A glutamate on one helix of the target, a helix-turn-helix DNA binding domain protein from Caudoviricetes, offers its negative charge right beside a phenylalanine and a methionine. The starting nanobody meets this mixed surface with its three CDR loops and part of its framework.

Target sequence: MTKKAKSIQAERDTSTSKLQQKTLRNAYRHGMTWDDDEVSLLVNGIQKDQTTFEMAMALGRSYYSVQGARAHVRFAMDHINVIRKAAK

Starting nanobody: QVQLQESGGGLVQTGGSLRLSCKASGRTFGITQMAWSRQAPGKQREFVASIFKKSGITYYSGSVKGRFTVSRDNAKETVYLQMNDLKPEDSAVYYCAAVVRYGGYNDDDNDLYWGRGTQVTVSS

Predicted starting complex, target first:
């Protein structure tokens, strides 16, 4: 791995910690359950290539909270037919 | 690189209305989203409303949904917060925020700017 590629990866790891800190100061919903309007915004954001940081600011949630929820939403969407069938 | 100036705060009676404005200046091309947050004395800053510049999609905290409306005039680089049916619990300094993206899809390329705030006081 080149020095440049290694530096880029290290900067990303540091940058997500900064993004968490920036959003945490505004994250009044920390620990609150996710409602349908929030999930709809995540789905819309995934489809429109909005960043995790943009969605965190739009929802008043921390960066890591939205990052995790976004991953769960994407997983559910990828497997929706199986999930719906099993849940019946 | 982005400066935000809120205006429109003041004193209002319970049940009244106010309209806040936030004008963005500087390198505003990169703004993708604007938002309103508020902070009352002794409390943590809390999200109020947000609007995406391009899509116009809005989102509201549960405490203000149905009473507050966020809107944006792209030509003026200004976001508004129309506040109706105000309650004493809405008393706070209201802050405007702008999320800026510098052309990448990585979250690292986002910056956040805050305004200085405007005071809203709702009397009983």
């Amino acid at each position: 791995m080149t020095k440049k590629a290694k530096s880029i990866q290290a900067e990303r790891d540091t940058s997500t910690s900064k993004l968490q800190q920036k959003t945490l100061r505004n994250a009044y919903r920390h620990g609150m359950t996710w409602d349908d309007d929030e999930v709809s915004l995540l789905v819309n954001g995934i489809q429109k290539d909005q960043t995790t940081f943009e969605m965190a600011m739009a929802l008043g949630r921390s960066y890591y909270s939205v990052q995790g929820a976004r991953a769960h939403v994407r997983f559910a969407m990828d497997h929706i037919n199986v999930i719906r069938k099993a849940a019946k | 690189q982005v400066q935000l100036q809120e205006s429109g705060g003041g004193l209002v009676q319970t049940g009244g209305s106010l309209r806040l404005s936030c004008k963005a200046s500087g390198r505003t091309f990169g703004i993708t989203q604007m938002a309103w947050s508020r902070q009352a004395p002794g409390k943590q800053r809390e999200f109020v409303a947000s609007i995406f510049k391009k899509s116009g999609i809005t989102y509201y905290s549960g405490s203000v949904k149905g009473r507050f409306t966020v809107s944006r005039d792209n030509a003026k680089e200004t976001v508004y917060l129309q506040m109706n049916d105000l309650k004493p619990e809405d008393s706070a300094v209201y802050y405007c925020a702008a999320v800026v993206r510098y052309g990448g899809y990585n979250d690292d390329d986002n910056d956040l700017y805050w305004g200085r705030g405007t005071q809203v006081t709702v009397s009983s």

Numbering runs sequentially along each chain, not by an antibody scheme. All structures and binding outcomes here are computed estimates, and none has been measured. Each step modifies the reference, the best design so far, and only improvements are carried forward.

## Step 1: R101K+Y105L

In the nanobody's CDR3, Arg101 forms a salt bridge with target Glu54 and touches Thr51, while Tyr105 rests on target Asp49. What does R101K+Y105L do? The pair underperforms in silico and yields no reliable pose. Lysine keeps the charge but may miss arginine's geometry, though either replacement could be responsible.

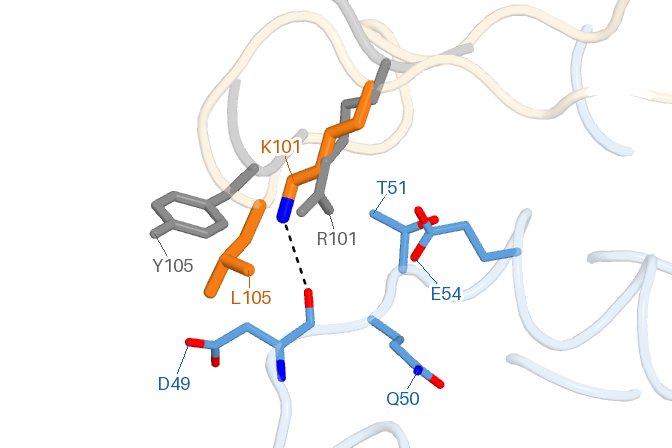
R101K+Y105L near target Asp49, Thr51 and Glu54, with old side chains gray, new ones orange and target residues blue. The close-ups each come from a single predicted structure, whose polar contacts are dashed; the text follows the consensus of the predictions, so the two can differ.

## Step 2: R101H

Can histidine, in R101H alone, take over from arginine at target Thr51 and Glu54? The modelled interaction gets weaker, and the pose becomes uncertain. Shorter and mostly uncharged, histidine probably cannot sustain the salt bridge.

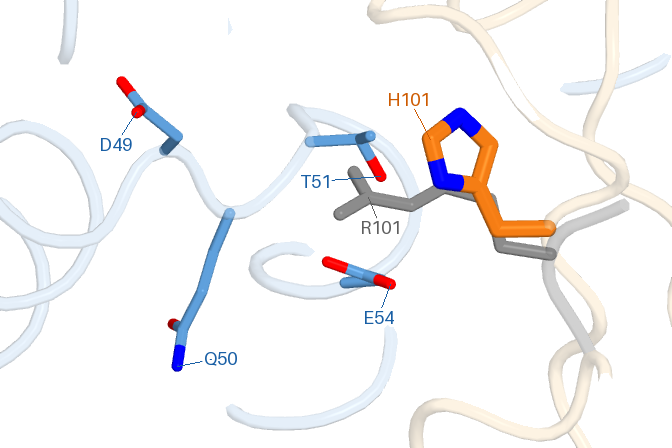
R101H beside target Thr51 and Glu54.

## Step 3: N110S+L112R

Further along CDR3, Asn110 hydrogen-bonds to target Thr51 and touches Phe53, while Leu112 lies against target Lys22, Phe53 and Met57. How does N110S+L112R fare? It is predicted to be deleterious, with no settled pose. Serine may fall short of Thr51, or arginine may suit a greasy patch beside a lysine poorly.

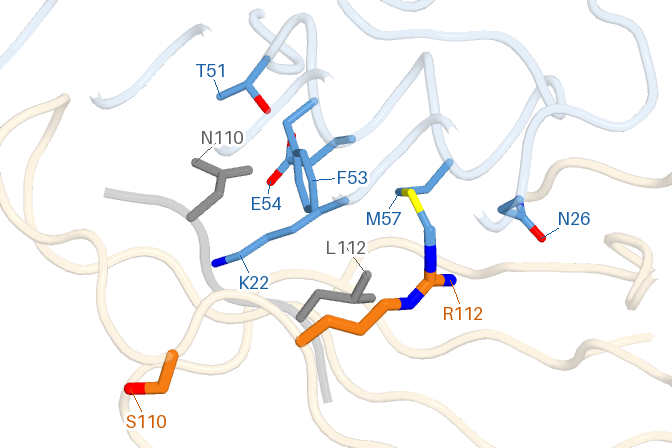
N110S+L112R with target Lys22, Thr51, Phe53 and Met57.

## Step 4: T32D

Thr32 in CDR1 hydrogen-bonds to target Glu54. What happens with T32D? The variant is expected to be a weaker binder and cannot be placed confidently. Repulsion between neighbouring carboxylates is the likely cause.

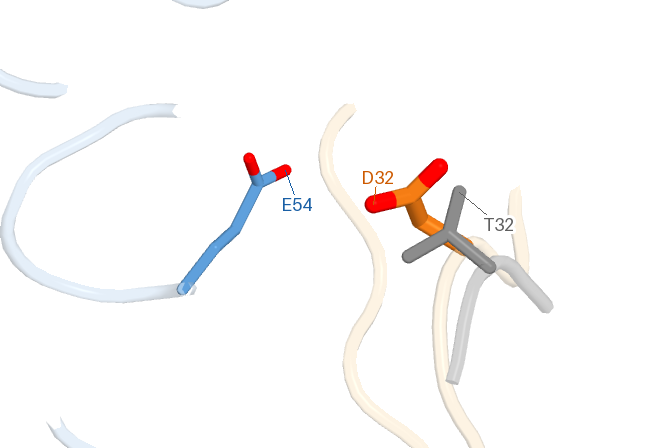
T32D next to target Glu54.

## Step 5: D111P

Asp111 in CDR3 pairs with target Lys22. What comes of D111P? It underperforms in silico, leaving the pose in doubt. Proline removes the charge and constrains the backbone, and either might unsettle the loop.

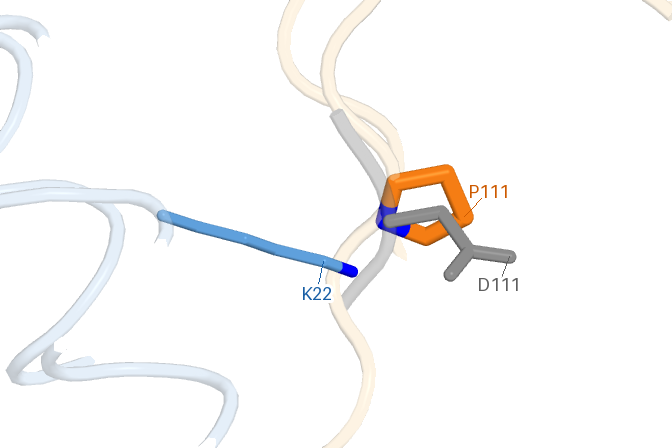
D111P next to target Lys22.

## Step 6: L112F

With L112F, how does an aromatic ring compare with the nanobody's leucine against target Lys22, Phe53 and Met57? The modelled interaction weakens, and no dependable pose emerges. Both side chains are hydrophobic, so shape probably matters here.

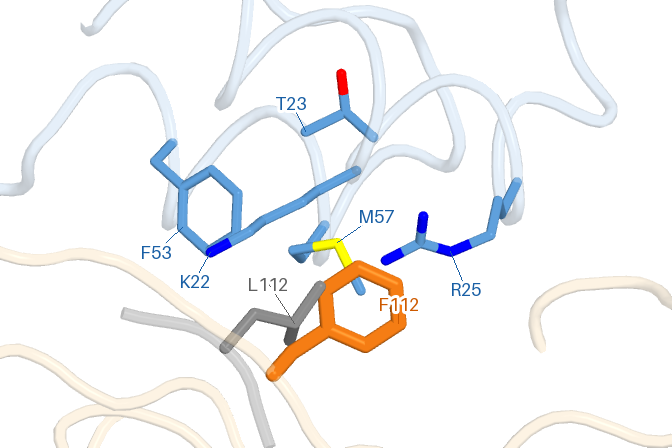
L112F among target Lys22, Phe53 and Met57.

## Step 7: S50F+N106Y

Ser50 in CDR2 touches target Ala58 and hydrogen-bonds to its backbone, whereas Asn106 in CDR3 has no steady partner. What follows from S50F+N106Y? The combination is predicted to be deleterious, and its placement is unclear. Phenylalanine cannot make serine's bond and may crowd Ala58, but the tyrosine could also contribute.

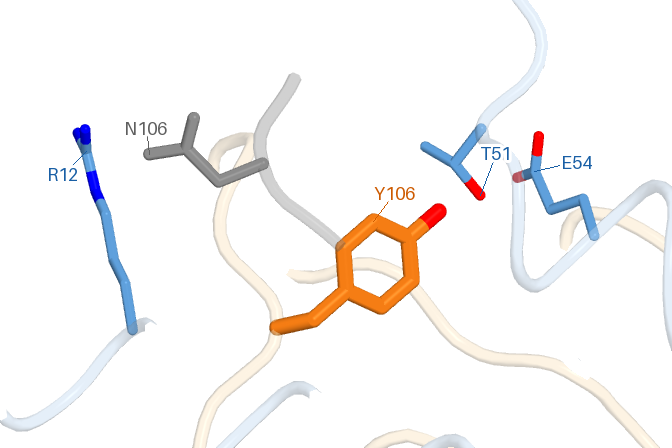
N106Y laid onto the earlier design's pose, with target Arg12, Thr51 and Glu54.

## Step 8: Y105S

The ring of Tyr105 in CDR3 leans on target Asp49. What if Y105S removes it? This variant outperforms the reference in silico and takes its place.

Ser105 only grazes target Thr51. Elsewhere, framework Phe47 gains a backbone-to-backbone hydrogen bond with target Asn26 and the nanobody's Asn110 packs against Thr51, although its Phe52 loses touch with Glu54. Perhaps the smaller side chain lets the nanobody settle differently.

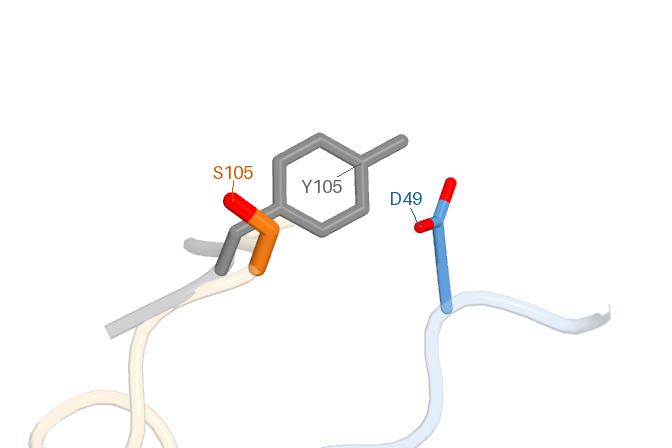
Y105S near target Asp49.

## Step 9: L112I

The nanobody's Leu112 now touches target Phe53 and Met57. Does its isomer, through L112I, behave any differently? The variant is expected to be a weaker binder.

Isoleucine keeps those contacts and reaches target Lys22, which also regains its salt bridge with the nanobody's Asp111. However, the backbone bond between Phe47 and target Asn26 disappears. That loss may outweigh the gains, and it suggests again that leucine's exact shape counts.

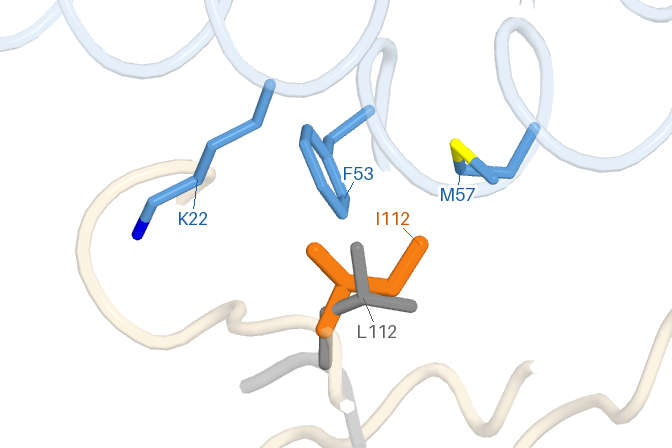
L112I with target Lys22, Phe53 and Met57.

## Step 10: D107M

Asp107 in CDR3 nestles among target Leu19, Thr52, Phe53 and Tyr63, hydrogen-bonding to Tyr63 and to the backbone of Thr52 and Phe53. How does D107M suit this spot? The modelled interaction gets much weaker, with no trustworthy pose. Despite the hydrophobic neighbours, the site probably needs a carboxylate to satisfy its polar groups.

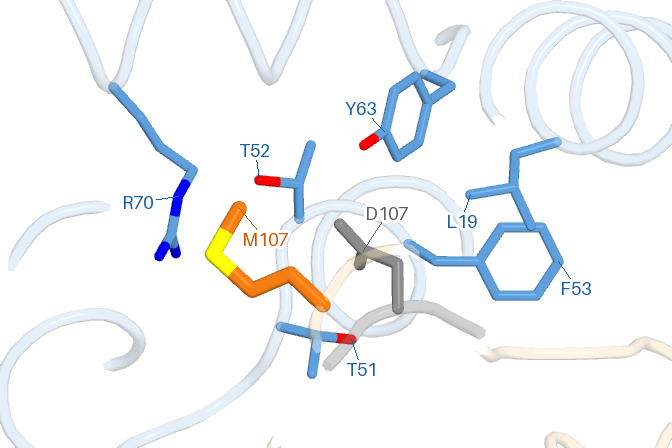
D107M among target Leu19, Thr52, Phe53 and Tyr63.

## Step 11: V99Q+N110K

In CDR3, Val99 covers target Phe53 and Met57, and Asn110 bonds to Thr51 while touching Phe53. What is the effect of V99Q+N110K? It underperforms badly in silico and has no clear pose. Glutamine brings polarity to a greasy patch and lysine may overshoot Thr51, but their effects cannot be separated.

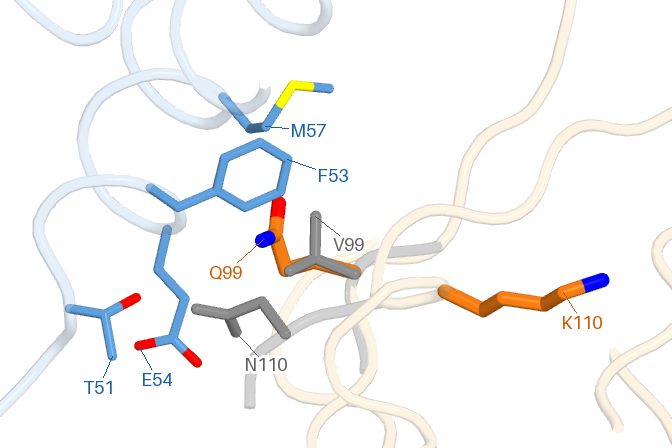
V99Q+N110K laid onto the earlier design's pose, with target Thr51, Phe53, Glu54 and Met57.

## Step 12: Y59R

Tyr59 in CDR2 hydrogen-bonds to target Arg29 and lies against Glu38 and Leu59. Where does Y59R lead? It is predicted to be strongly deleterious, and the pose is unresolved. Although acidic residues lie nearby, arginine gives up the aromatic packing and may repel Arg29.

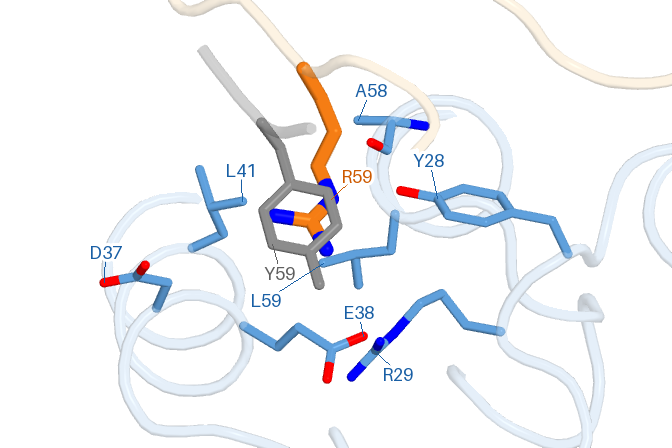
Y59R near target Arg29, Asp37, Glu38 and Leu59.

## Step 13: Y59L+R101Q

The nanobody's Tyr59 meets target Arg29, Glu38 and Leu59, and its Arg101 engages Glu54, Thr51 and the backbone of Asp49. What about Y59L+R101Q? The result is expected to be a far weaker binder, without a convincing pose. Leucine lacks the hydroxyl and glutamine the charge, and either loss might suffice.

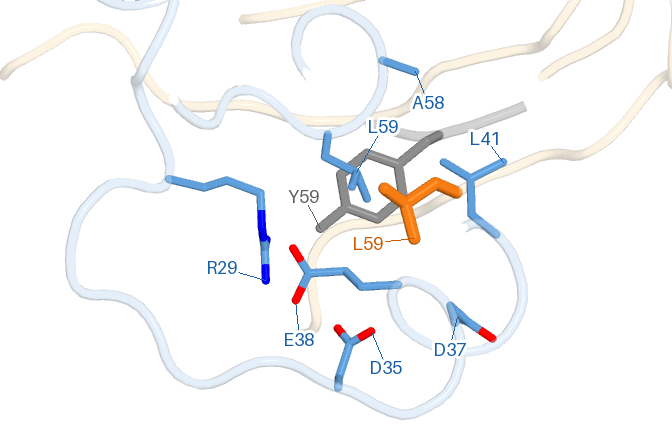
Y59L near target Arg29, Glu38 and Leu59.

## Step 14: S50L

Ser50 in CDR2 still bonds to the backbone of target Ala58. How does S50L do on its own? The modelled interaction weakens sharply, and no firm pose remains. So close to the target's main chain, there is probably room for a hydroxyl and little more.

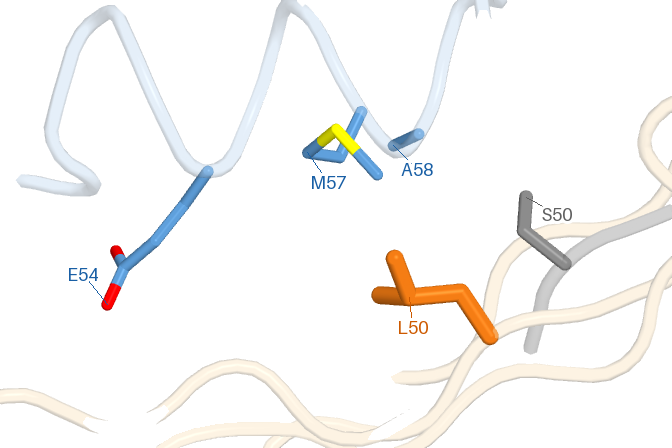
S50L beside target Met57 and Ala58.

## Step 15: S50G+D108E

S50G+D108E removes the serine side chain facing target Ala58 and lengthens a CDR3 aspartate that merely brushes target Leu19. What results? The pair is predicted to be highly deleterious, with an uncertain pose. Loss of the hydroxyl would fit every replacement tried at position 50, though the glutamate may share responsibility.

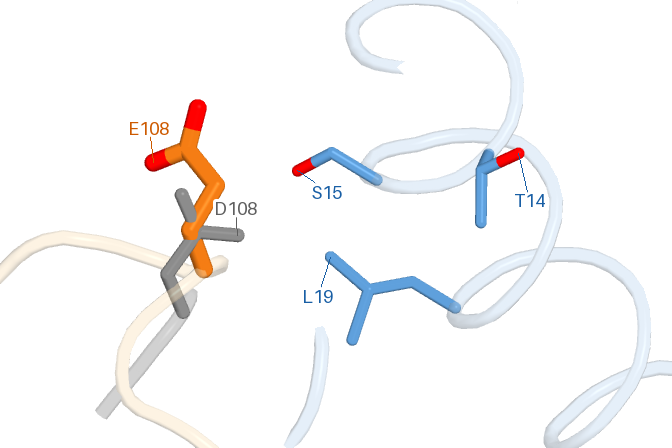
D108E near target Thr14, Ser15 and Leu19.

## Step 16: A97Y

Ala97, at the base of CDR3, has no lasting contact with the target. What does A97Y change? The variant is expected to be a stronger binder and becomes the reference.

Tyr97 hydrogen-bonds to target Asn26 and to the backbone of Met57, and it packs against Met57. The nanobody's Tyr59 also gains a bond to target Asp35 and contact with Asp37. The new ring apparently spans a gap that alanine leaves empty, bringing its hydroxyl to polar partners.

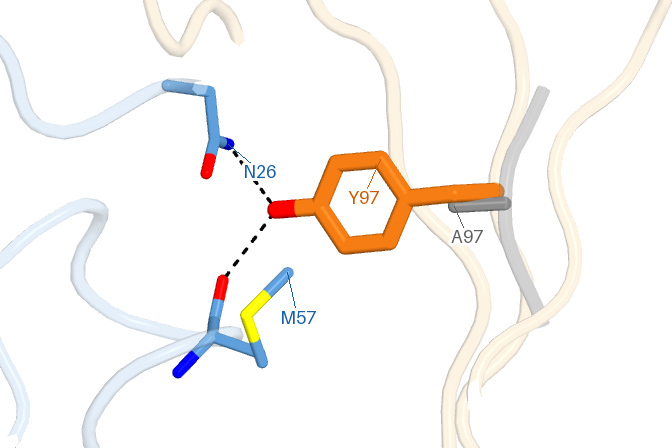
A97Y with target Asn26 and Met57.

## Step 17: T32I+Q33L

In CDR1, Thr32 touches and hydrogen-bonds to target Glu54, while Gln33 bonds to the backbone of Glu54 and Ala58 and touches Met57 and Ala58. How does T32I+Q33L compare? It outperforms the reference in silico, so both replacements are kept.

The old hydrogen bonds go, but both new side chains pack against target Glu54, and Leu33 also meets Ala58. In CDR3, Val99 and Asn110 now touch Glu54 and Asn110 hydrogen-bonds to it, while Asp107 loses a bond to target Thr51. Closer packing, with a new polar partner for the glutamate, may explain the gain, which cannot be assigned to either replacement alone.

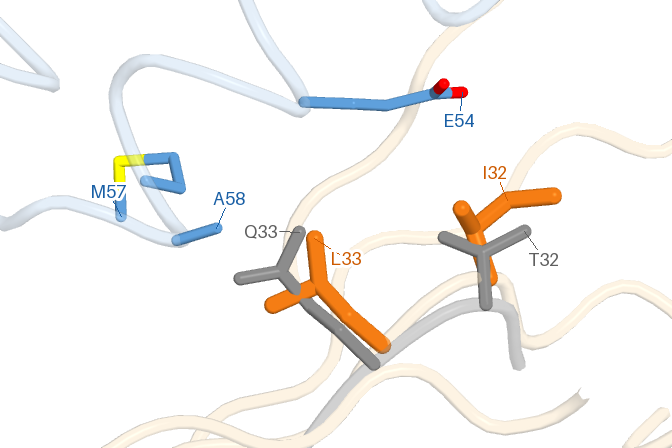
T32I+Q33L against target Glu54, Met57 and Ala58.

## Step 18: R101Y

Arg101 in CDR3 retains its contact with target Thr51 and its salt bridge to Glu54. What does R101Y offer? The modelled interaction gets far weaker, and the pose is no longer reliable. With every alternative tried here, alone or paired, faring worse, arginine's combination of charge, reach and shape seems to matter.

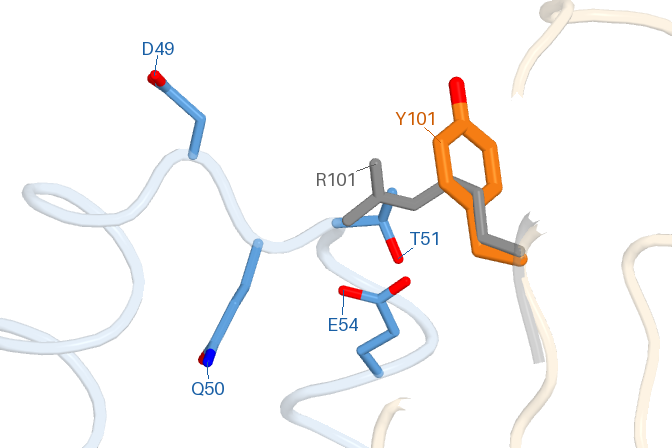
R101Y laid onto the earlier design's pose, with target Asp49, Thr51 and Glu54.

## The resulting design

The best design comes from step 17 and carries T32I+Q33L+A97Y+Y105S. It far outperforms the starting nanobody in silico, although its predicted interface is only moderately confident.

Final nanobody: QVQLQESGGGLVQTGGSLRLSCKASGRTFGIILMAWSRQAPGKQREFVASIFKKSGITYYSGSVKGRFTVSRDNAKETVYLQMNDLKPEDSAVYYCYAVVRYGGSNDDDNDLYWGRGTQVTVSS

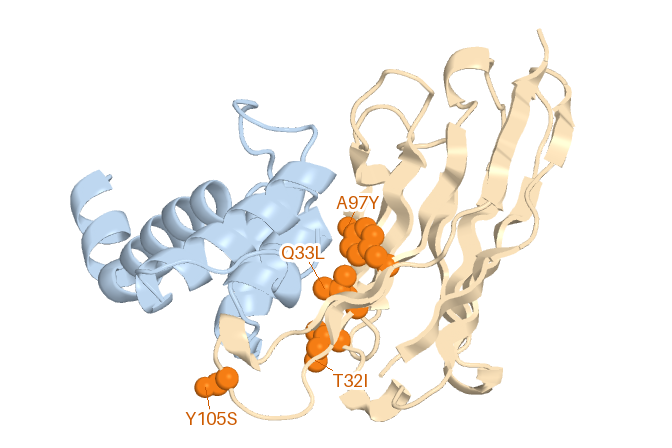
The whole final complex, with the target pale blue, the nanobody pale orange and side chains that differ from the start as orange spheres.

## What the target wants

Around target Glu54, the predictions favor arginine at nanobody position 101 for the salt bridge, with hydrophobic side chains at 32 and 33 as a pair. Target Phe53 and Met57 are best covered by Leu112 and probably Val99, with Asn110 bonding to Thr51 and Glu54 alongside.

They also favor polar groups that reach the target's backbone: Asp107 at Thr52 and Phe53, Ser50 at Ala58, and Tyr97 at Met57, where it also reaches Asn26. Tyr59 supplies a ring and hydroxyl near target Arg29 and Leu59, and a small serine does better than tyrosine at 105.

In these models, the things to avoid are an acid at 32, bulk at 50, proline at 111, a differently shaped hydrophobe at 112, and any replacement that gives up the polar contacts of Tyr59, Arg101 or Asp107.